# Recognition of an RNA 2',3'-Cyclic Phosphodiesterase by a Helical Minibinder

The target is RNA 2',3'-cyclic phosphodiesterase from Gammaproteobacteria.

Target sequence: MSQGDRETGEPFKRLFFAVDCTPTQRRAIAQWRSELGMDNGRPVPSANFHLTLMFLGTAGTAQLPAILAAAAGVKVPGEPLTVELDRLEVWRRAKALVLAPSQTPVALRQLVYALQQALLPLGFAEAPREYRPHLTLFRDFHGPVPEALEAAQFSLRARHFTLFESRRGRYWPLAHWPLHRD

Starting binder: MSDKEKIEELVQELFNQQKRINQMMIEGEPEEKIKKAVRKYKRTLKKAKRVAKKVDLSEEDREYLEDVLEGFEEMIEHLLIHADPYIDDEDLQ

Every structure and every change in binding described here is the output of a computational model, not a laboratory measurement.

## Around the target's Ala127

Here A83V is predicted to lower binding. The binder's Ala83 sits in the loop just after helix 3, where it rests against the target's Ala127. Val83 keeps that contact and adds no other, so the contacts do not explain the loss. The bulkier side chain may simply be less comfortable in a place that suits alanine. The starting design remains the current lead.

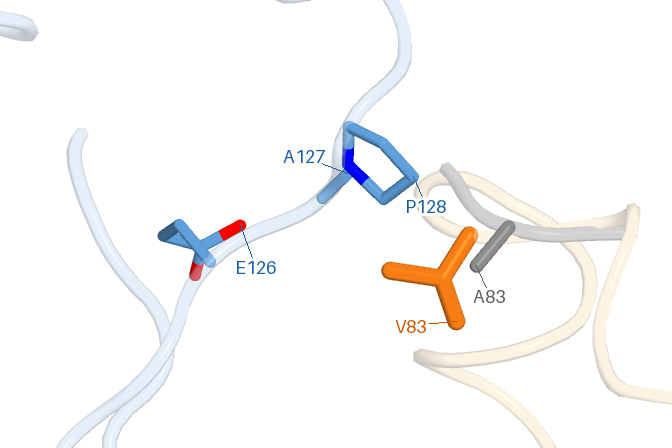
Close-up of A83V with the target's Glu126, Ala127 and Pro128; the old side chain is gray, the new one orange and the target's residues blue. Only one of the repeated predictions is pictured each time, with dashes for its possible hydrogen bonds; the description keeps to bonds found in a majority of the models.

Carrying H78W, the complex with the target is predicted to be more stable than the current lead. On helix 3, the binder's His78 packs against the target's Phe55 and hydrogen-bonds to its Glu126. Trp78 gives up that hydrogen bond, keeps Phe55 and reaches Ala127 as well. The larger aromatic surface probably suits these nonpolar neighbors better. The gain comes even though the binder's Tyr64 loses its hydrogen bond to the backbone of the target's Phe12. This variant becomes the current lead.

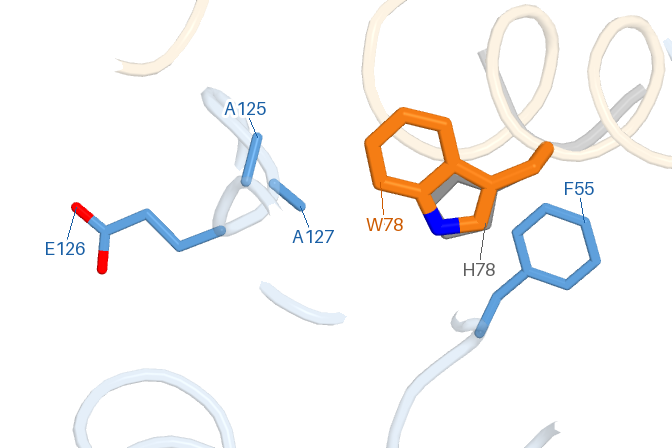
Close-up of H78W with the target's Phe55, Ala125, Glu126 and Ala127.

## Helix 1 against Phe12 and Thr58

The binder with F15R is predicted to bind the target less avidly than the current lead. Phe15, on helix 1 of the binder, packs against the target's Phe12, Thr58 and Ala59, whereas Arg15 holds only Phe12. Nearby, the binder's Gln18 stops packing on Thr58. A charged side chain is likely a poor replacement for an aromatic ring in this largely nonpolar contact. The mutation is not kept.

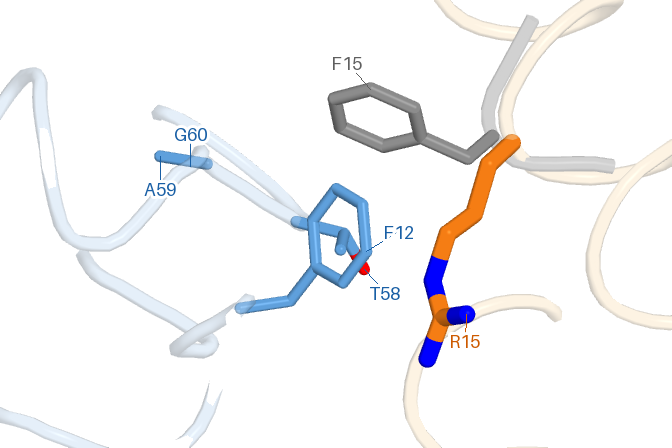
Close-up of F15R with the target's Phe12, Thr58, Ala59 and Gly60.

Here F15L is predicted to lower binding by a wide margin. Leu15 is hydrophobic, like the phenylalanine it replaces, and still packs against the target's Phe12 and Thr58, but it loses Ala59. A plausible reason is that leucine is smaller and has no aromatic ring. The contacts do not show why it fares worse than arginine did. The current lead is unchanged.

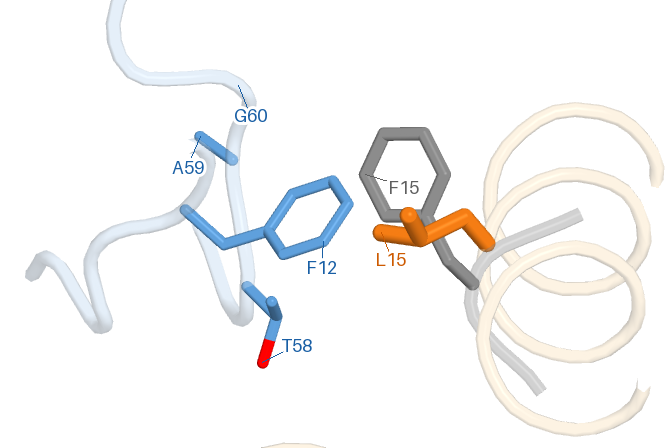
Close-up of F15L with the target's Phe12, Thr58, Ala59 and Gly60.

## The C-terminal end beside Arg93

Carrying L80M + I87V, the complex with the target is predicted to be about as stable as the current lead. Leu80, near the end of the binder's helix 3, packs against the target's Arg93 and Ala94; Met80 keeps only Arg93. In the loop beyond, the binder's Ile87 makes slight contact with Arg93, while the backbone of Val87 forms a hydrogen bond to it. Both mutations exchange one hydrophobic side chain for another, which may be why so little changes. The pair is not carried forward.

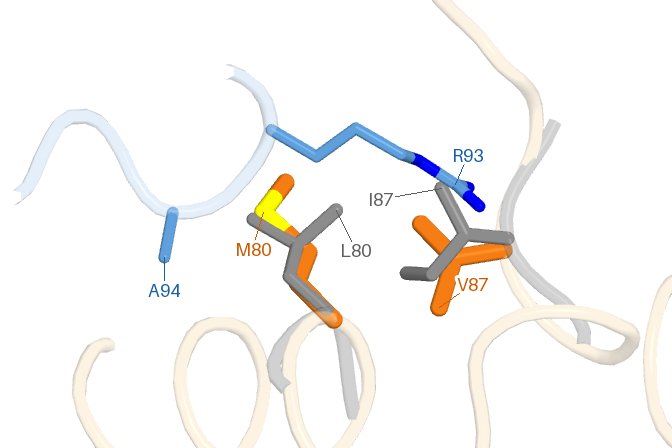
Close-up of L80M + I87V with the target's Arg93 and Ala94.

The binder with F72N + D84W is predicted to bind the target far less avidly than the current lead. Phe72, on the binder's helix 3, packs against the target's Thr58, and Asn72 finds no lasting contact. Asp84, in the loop after that helix, packs against the target's Arg93 and Arg129 and forms salt bridges with both; Trp84 merely grazes them. The binder's Glu31 gains a salt bridge with Arg129, evidently too little to compensate. The loss of a hydrophobic contact and two charge pairs probably matters, but the variant cannot say how much each mutation costs. The current lead stays.

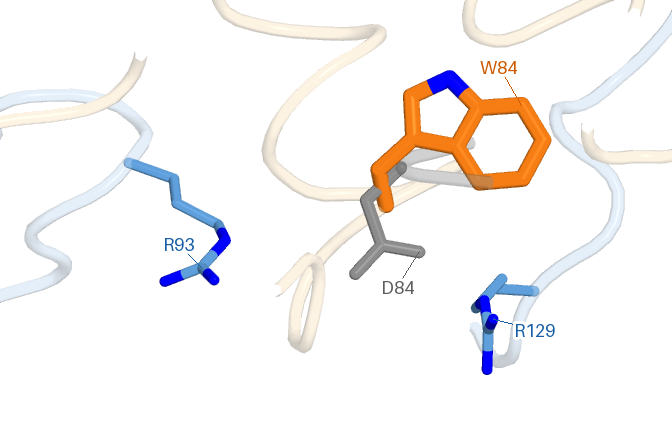
Close-up of D84W with the target's Arg93 and Arg129.

Here D84Q + Y86I is predicted to lower binding sharply. Gln84 still packs against the target's Arg93 and Arg129 and hydrogen-bonds to Arg93, but, being neutral, it forms no salt bridge. Tyr86, in the same binder loop, packs against the target's Pro128, which Ile86 scarcely reaches. Losing a charge and an aromatic ring together is the likely problem, and the two effects cannot be separated. Neither mutation is kept.

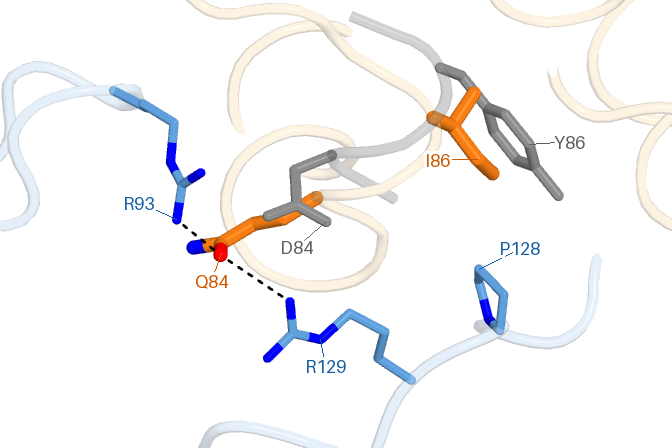
Close-up of D84Q + Y86I with the target's Arg93, Pro128 and Arg129.

Carrying L80F, the complex with the target is predicted to be far less stable than the current lead. Phe80 loses the contacts that the binder's Leu80 makes with the target's Arg93 and Ala94. The disturbance spreads: the binder's Trp78 leaves Ala127 and packs against the target's Thr52 instead. The phenylalanine ring is probably too bulky for the space that leucine fills. The current lead holds its place.

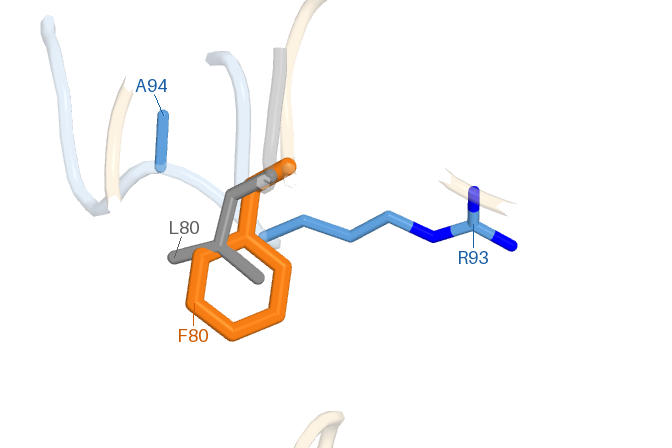
Close-up of L80F with the target's Arg93 and Ala94.

The binder with D84P is predicted to bind the target more avidly than the current lead. Pro84 still packs against the target's Arg93 and Arg129 but gives up both of the salt bridges made by Asp84. The contacts therefore do not explain the gain. Proline is rigid, and it may help hold this binder loop in a favorable shape. The mutation is carried forward, and this variant becomes the current lead.

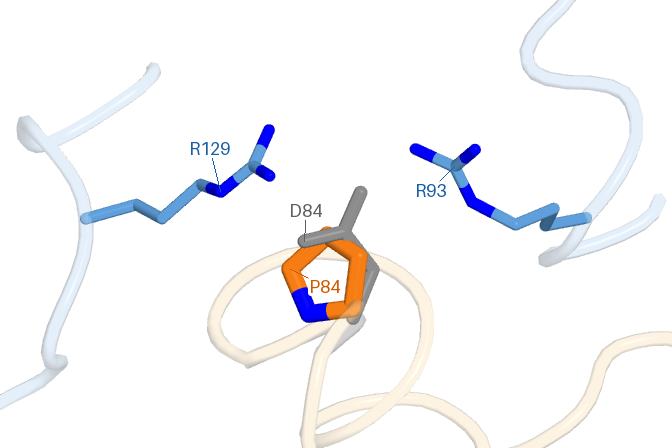
Close-up of D84P with the target's Arg93 and Arg129.

## From Thr58 to Arg14

Here Q18K + E74D is predicted to keep binding about steady. On the binder's helix 1, the side chain of Gln18 hydrogen-bonds to the backbone of the target's Thr58; that of Lys18 does the same and also reaches the backbone of Leu56. On helix 3, both Glu74 and Asp74 form a salt bridge with the target's Arg14 and pack against its Phe55. With a polar group kept at one position and a negative charge at the other, the similar result is unsurprising. The current lead is retained without these mutations.

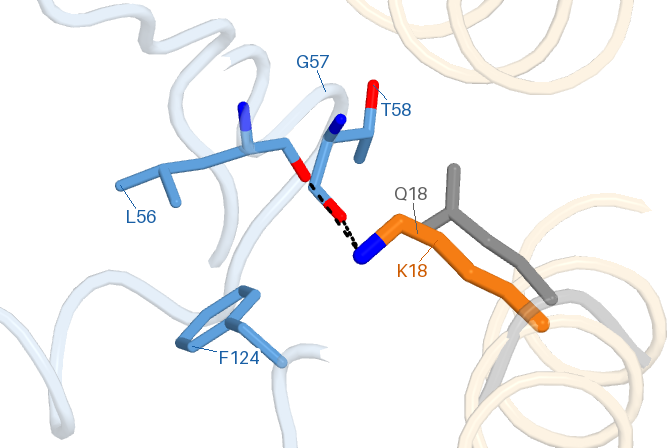
Close-up of Q18K with the target's Leu56, Gly57, Thr58 and Phe124.

Carrying H82D, the complex with the target is predicted to be less stable than the current lead. His82, at the end of the binder's helix 3, packs against the target's Ala127, while Asp82 has no lasting contact with the target. The whole binder also shifts, and its Trp78 loses Ala127 too. A small, charged side chain is probably a poor match for alanine, though the shift makes the cause harder to pin down. The mutation is dropped.

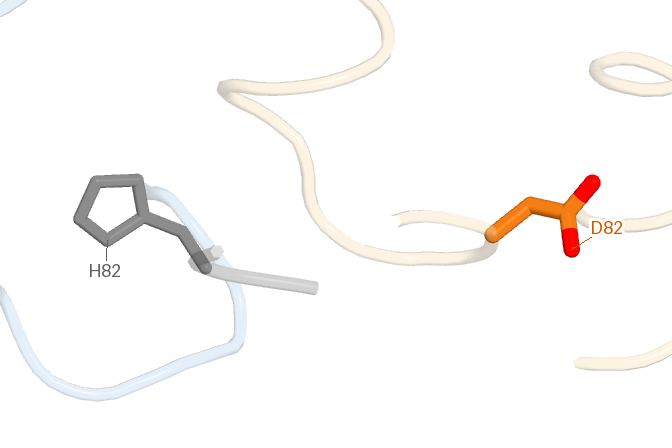
Close-up of H82D, with the old binder laid onto the new pose and no target residue close enough to be drawn.

The binder with F15I is predicted to bind the target far less avidly than the current lead. Phe15 now packs against the target's Phe12, Thr58, Ala59 and Gly60, and Ile15 keeps only the first two. As with leucine, the likely shortfall is a smaller side chain without a ring. The current lead is unaffected.

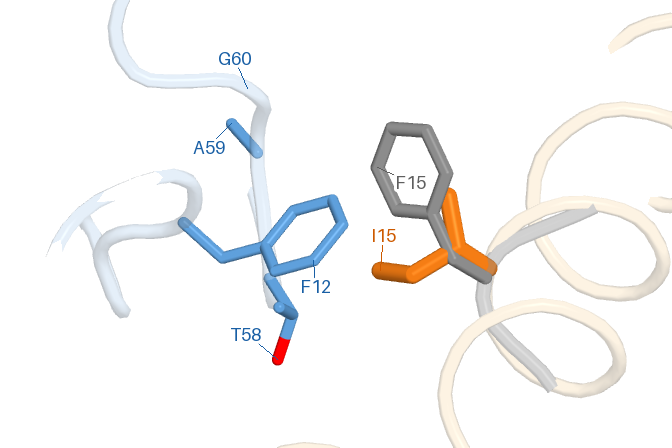
Close-up of F15I with the target's Phe12, Thr58, Ala59 and Gly60.

Here D67V + E74V is predicted to lower binding severely. On the binder's helix 3, Asp67 forms a salt bridge with the target's Arg14, and its side chain hydrogen-bonds to the backbone of Arg168. Val67 can only pack, against Arg14 and Arg167. Val74 still touches the target's Phe55 but loses its own salt bridge with Arg14. Removing two negative charges from a surface rich in arginine is the probable fault, with the share of each unknown. Both mutations are set aside.

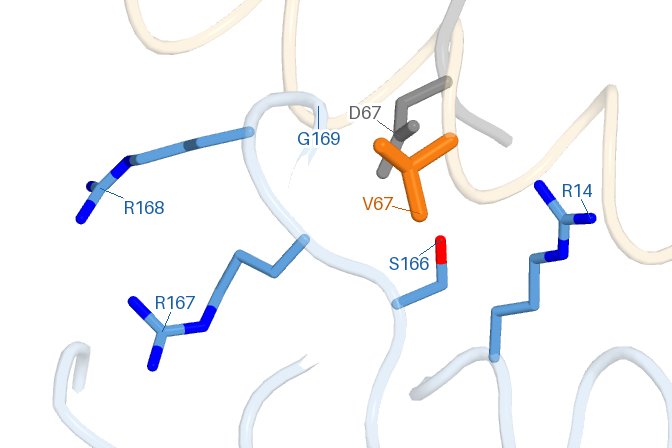
Close-up of D67V with the target's Arg14, Ser166, Arg167, Arg168 and Gly169.

Carrying Q18E, the complex with the target is predicted to be far less stable than the current lead. Glu18 keeps the hydrogen bond to the backbone of the target's Thr58 and even adds another to that residue, so its own contacts do not explain the drop. The new negative charge may be unwelcome here. Elsewhere, the binder's Phe15 loses Ala59 and its Glu70 loses Arg14. The current lead stands.

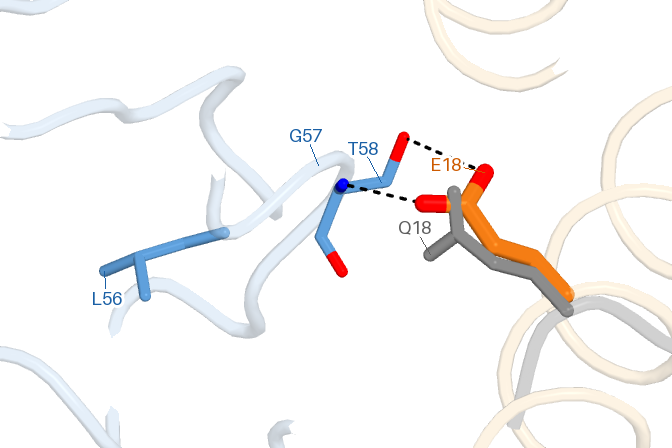
Close-up of Q18E with the target's Leu56, Gly57 and Thr58.

The binder with E70G + E74D is predicted to bind the target more avidly than the current lead. Glu70, on the binder's helix 3, packs against the target's Arg14; Gly70 has no side chain to do so, but its backbone hydrogen-bonds to that arginine. Asp74 preserves the salt bridge with Arg14 and the packing on Phe55. The backbones of the binder's Val68 and Phe72 also gain hydrogen bonds to the target's Thr58, while Asp67 loses its salt bridge with Arg14. Removing the bulk of Glu70 may allow the closer backbone contact, but the two mutations were not tested apart. Both are carried forward in the new current lead.

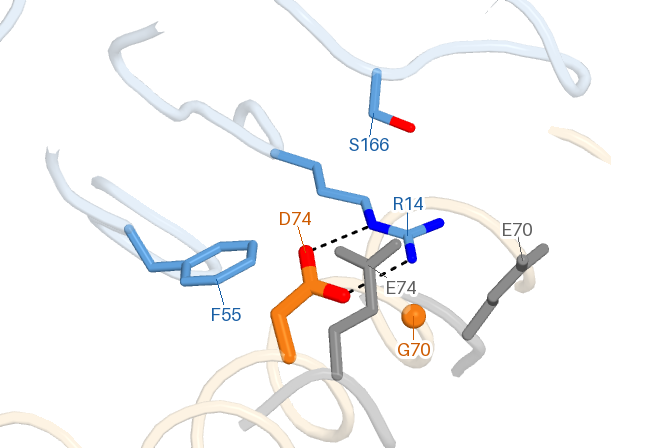
Close-up of E70G + E74D with the target's Arg14, Phe55 and Ser166.

## The complete interface

Final binder: MSDKEKIEELVQELFNQQKRINQMMIEGEPEEKIKKAVRKYKRTLKKAKRVAKKVDLSEEDREYLEDVLGGFEDMIEWLLIHAPPYIDDEDLQ

This last lead is the best design overall, combining H78W, D84P, E70G and E74D. It is predicted to bind far better than the starting design.

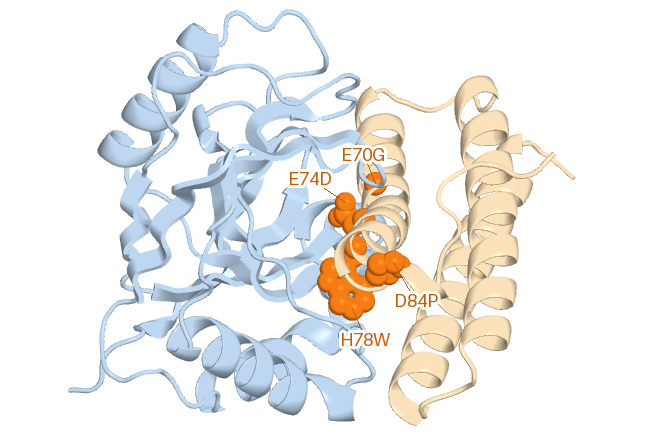
The whole final complex, with the target pale blue, the binder pale orange and the side chains that differ from the start shown as orange spheres.

## What this target wants from a binder

The predictions favor a broad aromatic side chain at two binder positions. Phe15 covers the target's Phe12, Ala59 and Gly60, and arginine, leucine and isoleucine all do worse there. Trp78, lying across Phe55, Glu126 and Ala127, is preferred to histidine. Phe72 against Thr58 and Tyr86 against Pro128 look worth keeping, although each was replaced only alongside a change at Asp84.

Facing the target's Arg14, an acidic side chain at position 74 is favored; aspartate and glutamate both serve. Asp67 offers a hydrogen bond to the backbone of Arg168. Replacing both acids with valine is predicted to be costly, though the pair leaves their separate worth open. Glycine at position 70 appears in the best design, but its benefit is not isolated from that of E74D.

At position 18, near Thr58, the model favors neutral glutamine over glutamate, and lysine seems tolerable, having been tried only with E74D. Beside Arg93, position 80 suits leucine, probably accepts methionine and disfavors phenylalanine. Position 84 favors proline over aspartate, so a salt bridge is not essential there. Around Ala127, the predictions advise against enlarging Ala83 to valine or replacing His82 with aspartate.